Biochemist: A glutamate in one strand of our target, the NIPSNAP family protein from Dickeya, hydrogen-bonds to the minibinder's backbone just where a loop becomes a helix.

The target sequence is: MMSVFQLRTYTLKTAAAASQYAEIWYRHIESLKLFHIATHGVFRPQENDRQVVALVSYADGVDIQATTLAYMSSDAFHADMAGFEMAMIENVEETQLVALPASPLQ

The starting binder is: MTPPEVLREMLEISKRHGNSQILTAVFIVNGLAEGGPETEEELEEAAEEGRRKFRKLYPPELAEELIEAFEKLVEEVREEIRS

Computed backbone of the complex, before any changes:
Amino acid sequence: MMSVFQLRTYTLKTAAAASQYAEIWYRHIESLKLFHIATHGVFRPQENDRQVVALVSYADGVDIQATTLAYMSSDAFHADMAGFEMAMIENVEETQLVALPASPLQ
Amino acid sequence: MTPPEVLREMLEISKRHGNSQILTAVFIVNGLAEGGPETEEELEEAAEEGRRKFRKLYPPELAEELIEAFEKLVEEVREEIRS
């Protein structure tokens, strides 16, 4: 079974929104598990205070886009986002990744 | 069209173009639908911001197809404001 990794870079309209969204990611870690999406790290770039970066993975053979849409339509996702204005997220850069042989993360 | 219907259309469009990106589209759609504008002026500002994001983040041909679907949501929100 080979995971497909995804690096997500969220850009928020303000630094305050980025801090709020970073806190929301503590909840996303748990809610994503309901959709079999594992979180391997959540980070703040040191030189951009409007961003949150997450590394996640999906099981082999998963339709990533359909799974993501199902997750973001779910009650769990909306509970995570309670009190946060989704329009504060300007964009999300997405990069799909396959682990190199011998990479510590597989 | 409703937000779930527009997102399903956008998913199909993205798959036809072989593009794996969907998250920004979801945030644009849900942002407009779930906490968005209360006046037509606010709606037009939010819609133009959405169009700009699609054009910035997606290849031109794909962006225009996504915008076409997005306009169906904009019209639904406009009708809600007017009612």
């Amino acid at each position: 079974m080979m995971s497909v990794f995804q690096l997500r870079t969220y850009t928020l309209k303000t630094a305050a929104a980025a801090s709020q969204y970073a806190e929301i990611w503590y909840r996303h870690i748990e809610s994503l598990k309901l959709f079999h999406i594992a979180t391997h790290g959540v980070f703040r770039p040191q030189e951009n205070d409007r961003q949150v970066v997450a590394l996640v993975s999906y099981a082999d053979g998963v339709d990533i886009q359909a799974t993501t849409l199902a997750y973001m339509s779910s009650d769990a996702f909306h509970a995570d986002m309670a009190g946060f204005e989704m329009a504060m997220i300007e964009n999300v850069e997405e990069t799909q990744l396959v682990a190199l042989p011998a990479s510590p993360l597989q | 069209m409703t937000p779930p219907e527009v997102l399903r259309e956008m998913l199909e469009i993205s798959k036809r173009h072989g593009n794996s990106q969907i998250l920004t589209a979801v945030f644009i759609v849900n942002g407009l639908a779930e906490g968005g504008p209360e006046t037509e002026e606010e709606l037009e500002e939010a819609a133009e911001e959405g169009r700009r994001k699609f054009r910035k983040l997606y290849p031109p041909e794909l962006a225009e197809e996504l915008i076409e679907a997005f306009e169906k949501l904009v019209e639904e929100v406009r009708e809600e404001i007017r009612s």

How are the candidates judged?

Structural biologist: All structures and binding outcomes here are computed, and none is measured. Each candidate is compared with the reference, the best design so far.

Biochemist: What does I22V do, in that binder loop?

Structural biologist: Predicted binding is about unchanged, so the start remains the reference. Like isoleucine, valine rests against target Q65 and T68, and its backbone bonds to that glutamate, E94. The extra carbon of isoleucine seems dispensable.

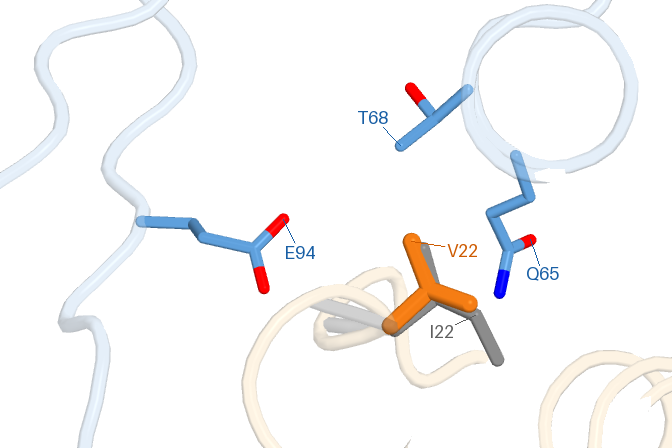
I22V, with the old side chain in gray, the new one in orange, and target Q65, T68 and E94 in blue. Here and below, any dashes link polar atoms that lie close in one sampled model; the text goes by what most predictions agree on, which may be fewer bonds.

Biochemist: And F27I, in helix 2?

Structural biologist: It makes little difference to predicted binding and is not kept. Phenylalanine reaches target Y10, M72, F77, M86, I89 and V92, a hydrophobic pocket, whereas isoleucine reaches only I89 and V92. New hydrogen bonds from binder T24 to target E94 may offset the loss.

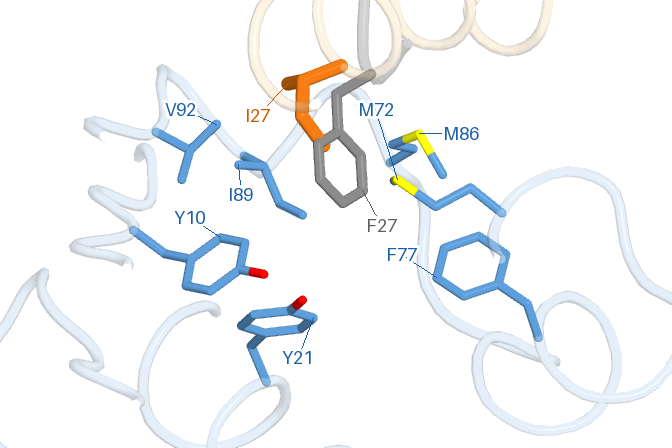
F27I among target Y10, M72, F77, M86, I89 and V92.

Biochemist: How does K53L fare, in helix 3?

Structural biologist: It is predicted to impair binding. Lysine lies along target E90 and hydrogen-bonds to its backbone, while leucine, with no side-chain donor, only grazes it. The salt bridge from binder E49 to target K13 also disappears, so lost polar contacts are a plausible cause.

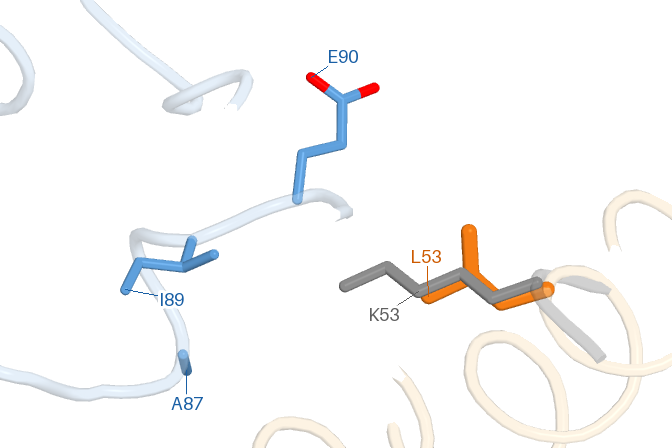
K53L beside target A87, I89 and E90.

Biochemist: What about T24Y, early in helix 2?

Structural biologist: Impaired binding is the prediction. Threonine touches target N91 and bonds to the backbone of V92. Tyrosine spreads over target E90, N91 and V92, bonding to the E90 backbone instead. Binder L57 loses touch with N91, suggesting that the ring crowds its neighbour.

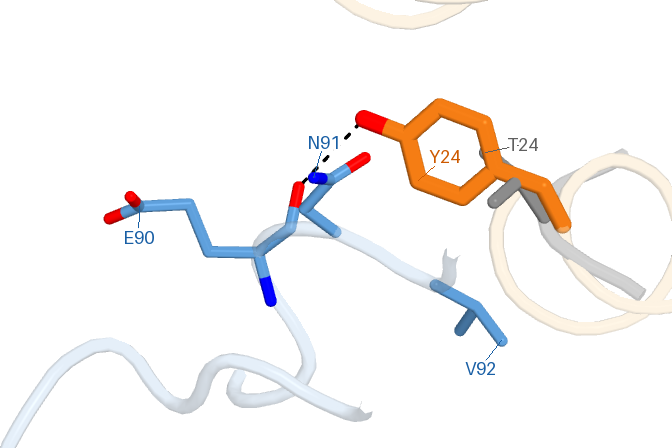
T24Y with target E90, N91 and V92.

Biochemist: Back in helix 3, what comes of K53H?

Structural biologist: Modelled binding holds about level, and lysine stays. Histidine keeps contact with target E90 and trades the bond to its backbone for one to N91. Set beside leucine, this suggests that the position benefits from a side chain able to hydrogen-bond.

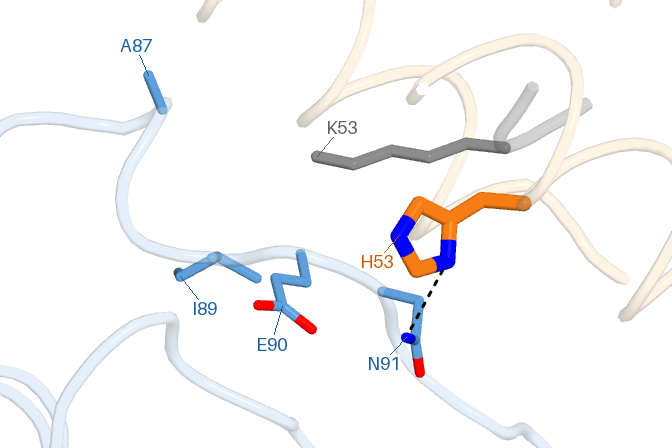
K53H near target A87, I89, E90 and N91.

Biochemist: And L7W, in helix 1?

Structural biologist: This edit is expected to impair binding. Either side chain meets target L69, so the larger ring finds no new partner. Binder Q21 gains a bond to the target E94 backbone, while binder E49 loses its bridge to target K13. The local contacts leave the cause unclear.

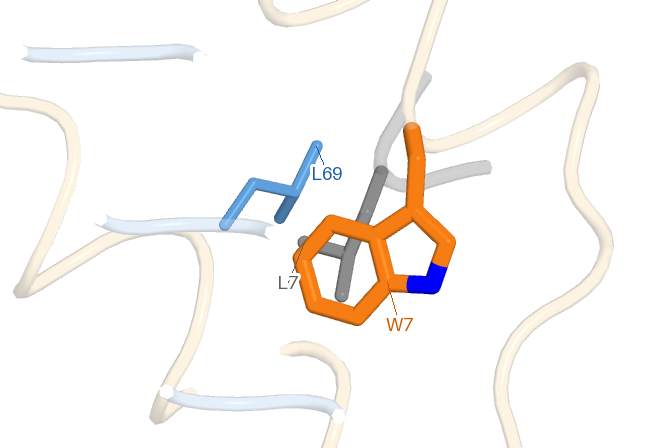
L7W against target L69.

Biochemist: Further along that helix, what does K15R do?

Structural biologist: It is predicted to improve binding and becomes the reference. Both residues form a salt bridge with target D63, though arginine's broad guanidinium group may pair better with the carboxylate. Binder S20 loses its hydrogen bond to target Q96, and binder Q21 gains one to the target E94 backbone. That gain also accompanies I22V and L7W, so it is unlikely to be the whole explanation.

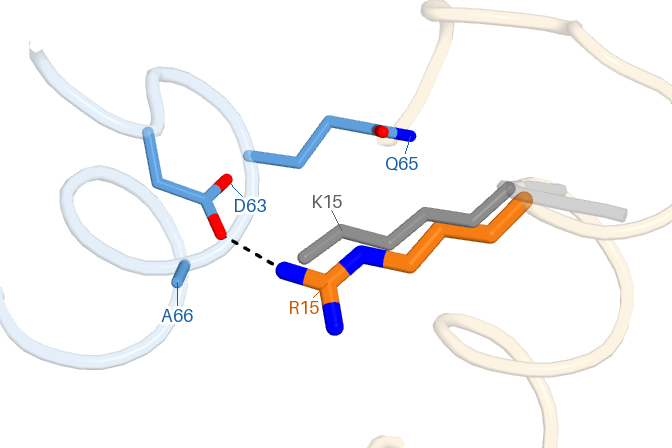
K15R with target D63, Q65 and A66.

Biochemist: With R15 in place, how does the loop edit Q21N compare?

Structural biologist: The model has it impairing binding. Asparagine still touches target E94, but the hydrogen bond to its backbone is gone. With one methylene fewer, the amide probably falls short.

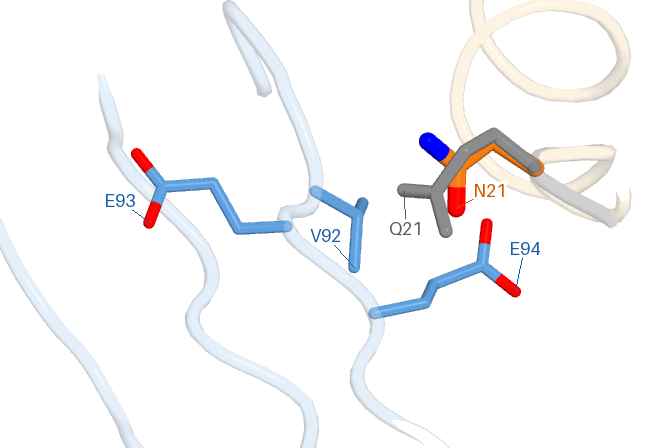
Q21N alongside target V92, E93 and E94.

Biochemist: And S20T, next door?

Structural biologist: No real change in binding is predicted, so serine stays. Both residues merely brush target Q65, E94 and Q96, which seems to leave the added methyl group little to act on.

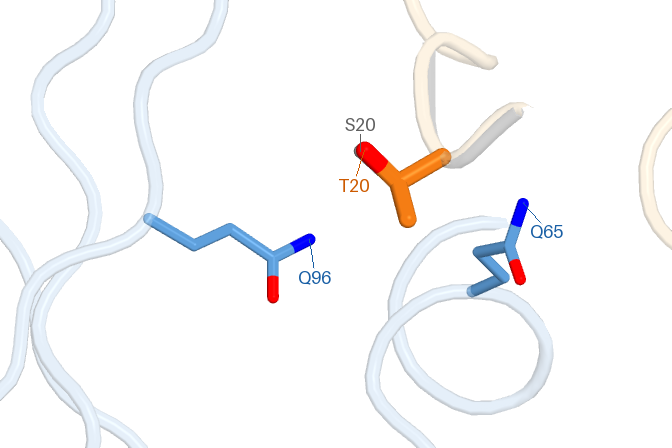
S20T near target Q65 and Q96.

Biochemist: What happens with Q21K?

Structural biologist: Binding is predicted to be impaired. Lysine lies against target E94, but it loses glutamine's bond to the backbone and forms no salt bridge in return. Binder L11 and T24 also lose packing with target L69 and N91, respectively. Glutamine's combination of reach and amide chemistry appears more useful here than an opposite charge.

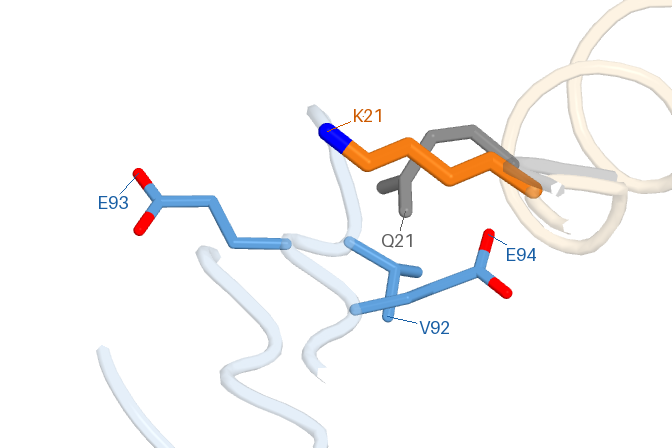
Q21K beside target V92, E93 and E94.

Biochemist: Returning to helix 2, what about F27M?

Structural biologist: It impairs predicted binding. Methionine retains target M72, M86 and I89 but gives up Y10, F77 and V92. Hydrogen bonds shift elsewhere, and binder L11 and T24 lose some packing. A flexible chain may fill this pocket less well than a rigid ring.

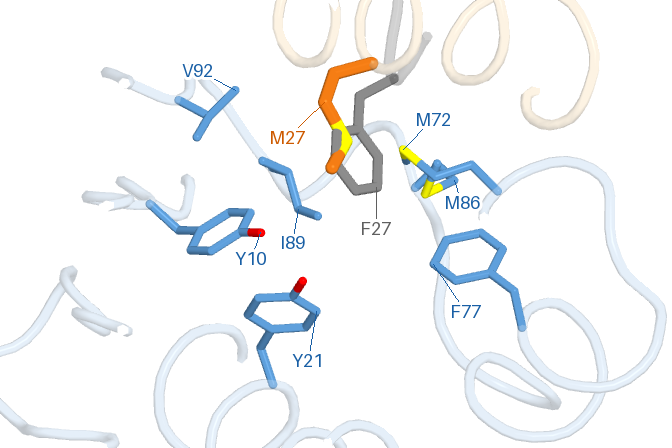
F27M among target Y10, M72, F77, M86, I89 and V92.

Biochemist: And I22G, in the loop?

Structural biologist: Glycine is expected to impair binding. The backbone bond to target E94 survives, but the packing against Q65 and T68 vanishes, and binder L11 parts from target L69. Since valine is tolerated, the position seems to need some nonpolar bulk. Glycine may also loosen the loop.

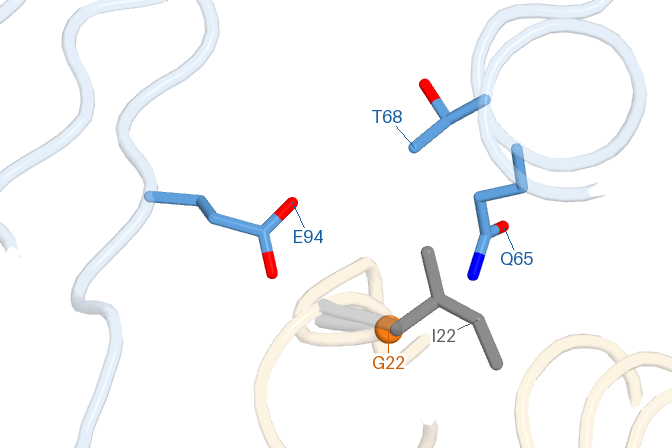
I22G with target Q65, T68 and E94.

Biochemist: How does F27V turn out?

Structural biologist: It is computed to impair binding. Of the ring's target partners, only I89 and V92 remain. Isoleucine keeps the same ones without a penalty, so the pocket contacts alone do not explain this. Valine is smaller, and here binder Q21 loses its bond to target E94 and binder T24 its packing on target N91, any of which may matter.

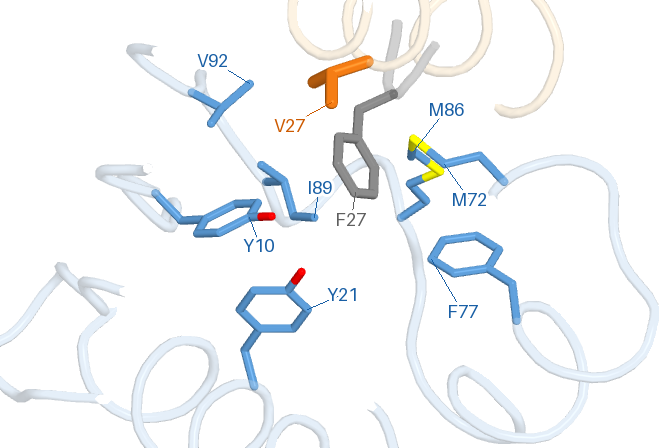
F27V with target Y10, M72, F77, M86, I89 and V92.

Biochemist: One helical turn along, what does N30Y do?

Structural biologist: Improved binding is predicted, and the edit joins K15R in the reference. Asparagine touches only target M86, while tyrosine reaches H78 as well. The ring probably covers more of the surface bordering the hydrophobic pocket.

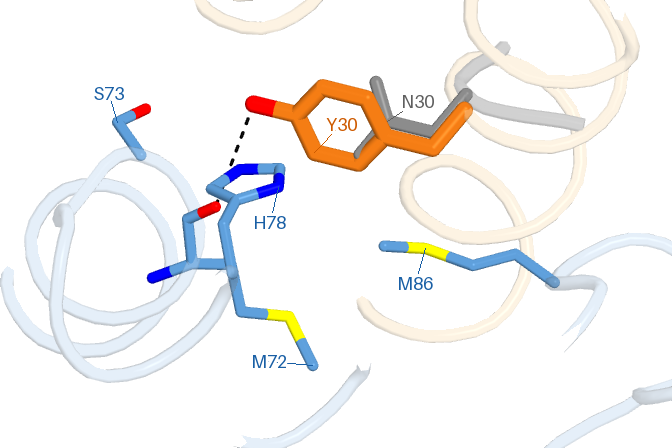
N30Y near target M72, S73, H78 and M86.

Biochemist: And L57N, in helix 3?

Structural biologist: It is predicted to improve binding and is carried forward. Both side chains contact target N91, but an amide may suit that polar neighbour better than leucine does. Binder Y30 also gains a hydrogen bond to target S73, which could contribute. The gain comes despite like charges drawing close, binder E49 to target E90 and binder R52 to target K13.

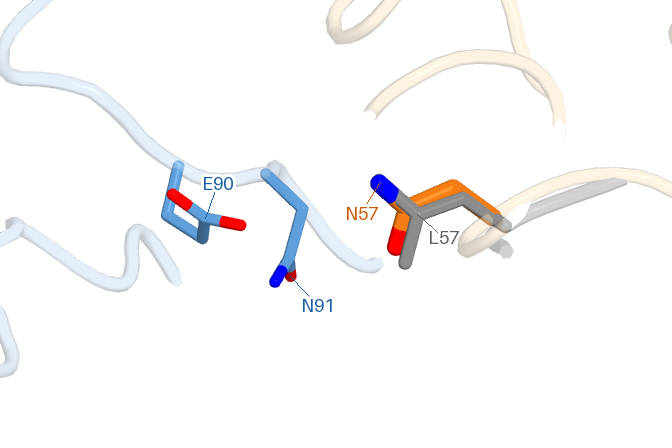
L57N beside target E90 and N91.

Biochemist: What of E49D, in the same helix?

Structural biologist: Predicted binding stays much the same, and the reference keeps glutamate. The shorter aspartate preserves the salt bridge with target K13 and no longer sits close to target E90, suggesting that this repulsion costs little.

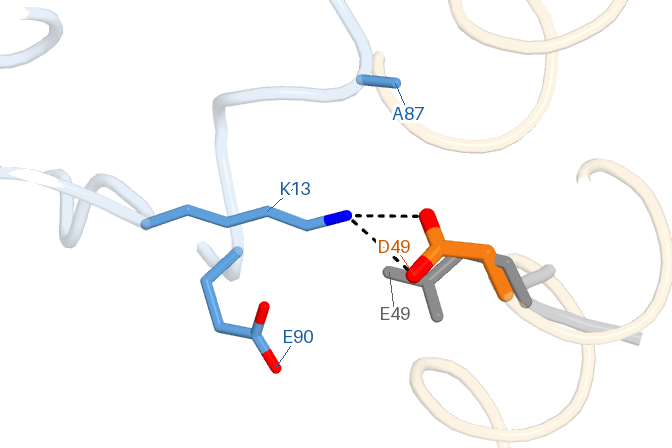
E49D with target K13, A87 and E90.

Biochemist: Which design is best overall?

Structural biologist: The one carrying K15R, N30Y and L57N. Together they are predicted to improve binding greatly over the start, and the interface is modelled with confidence.

Its sequence is: MTPPEVLREMLEISRRHGNSQILTAVFIVYGLAEGGPETEEELEEAAEEGRRKFRKNYPPELAEELIEAFEKLVEEVREEIRS

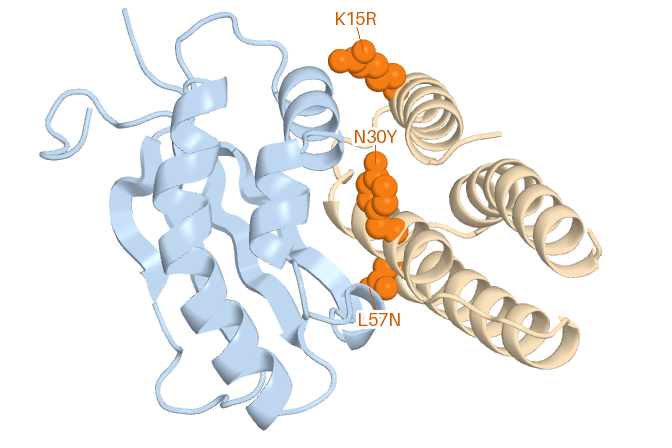
The whole final complex, with the target in pale blue, the binder in pale orange and the side chains that differ from the start as orange spheres.

Biochemist: So what does this target want from a binder?

Structural biologist: The predictions favor a hydrophobic centre, with binder L23, V26 and F27 gathered around target M72, and binder Y30 extending the cover to target H78 and M86. Binder L7 and L11 lie on target L69. The backbone of binder I22 and L23 bonds to target E94, while binder Q21 and T24 bond to the backbone of the same strand.

Around that centre, they favor polar side chains: arginine at binder position 15 for target D63, an acid at 49 for target K13, a hydrogen-bonding residue at 53 near target E90, and asparagine at 57 beside target N91.

They disfavor glycine at binder position 22, asparagine or lysine at 21, tryptophan at 7, tyrosine at 24 and leucine at 53. At 27, methionine and valine are predicted to impair binding, although isoleucine is tolerated in the starting design.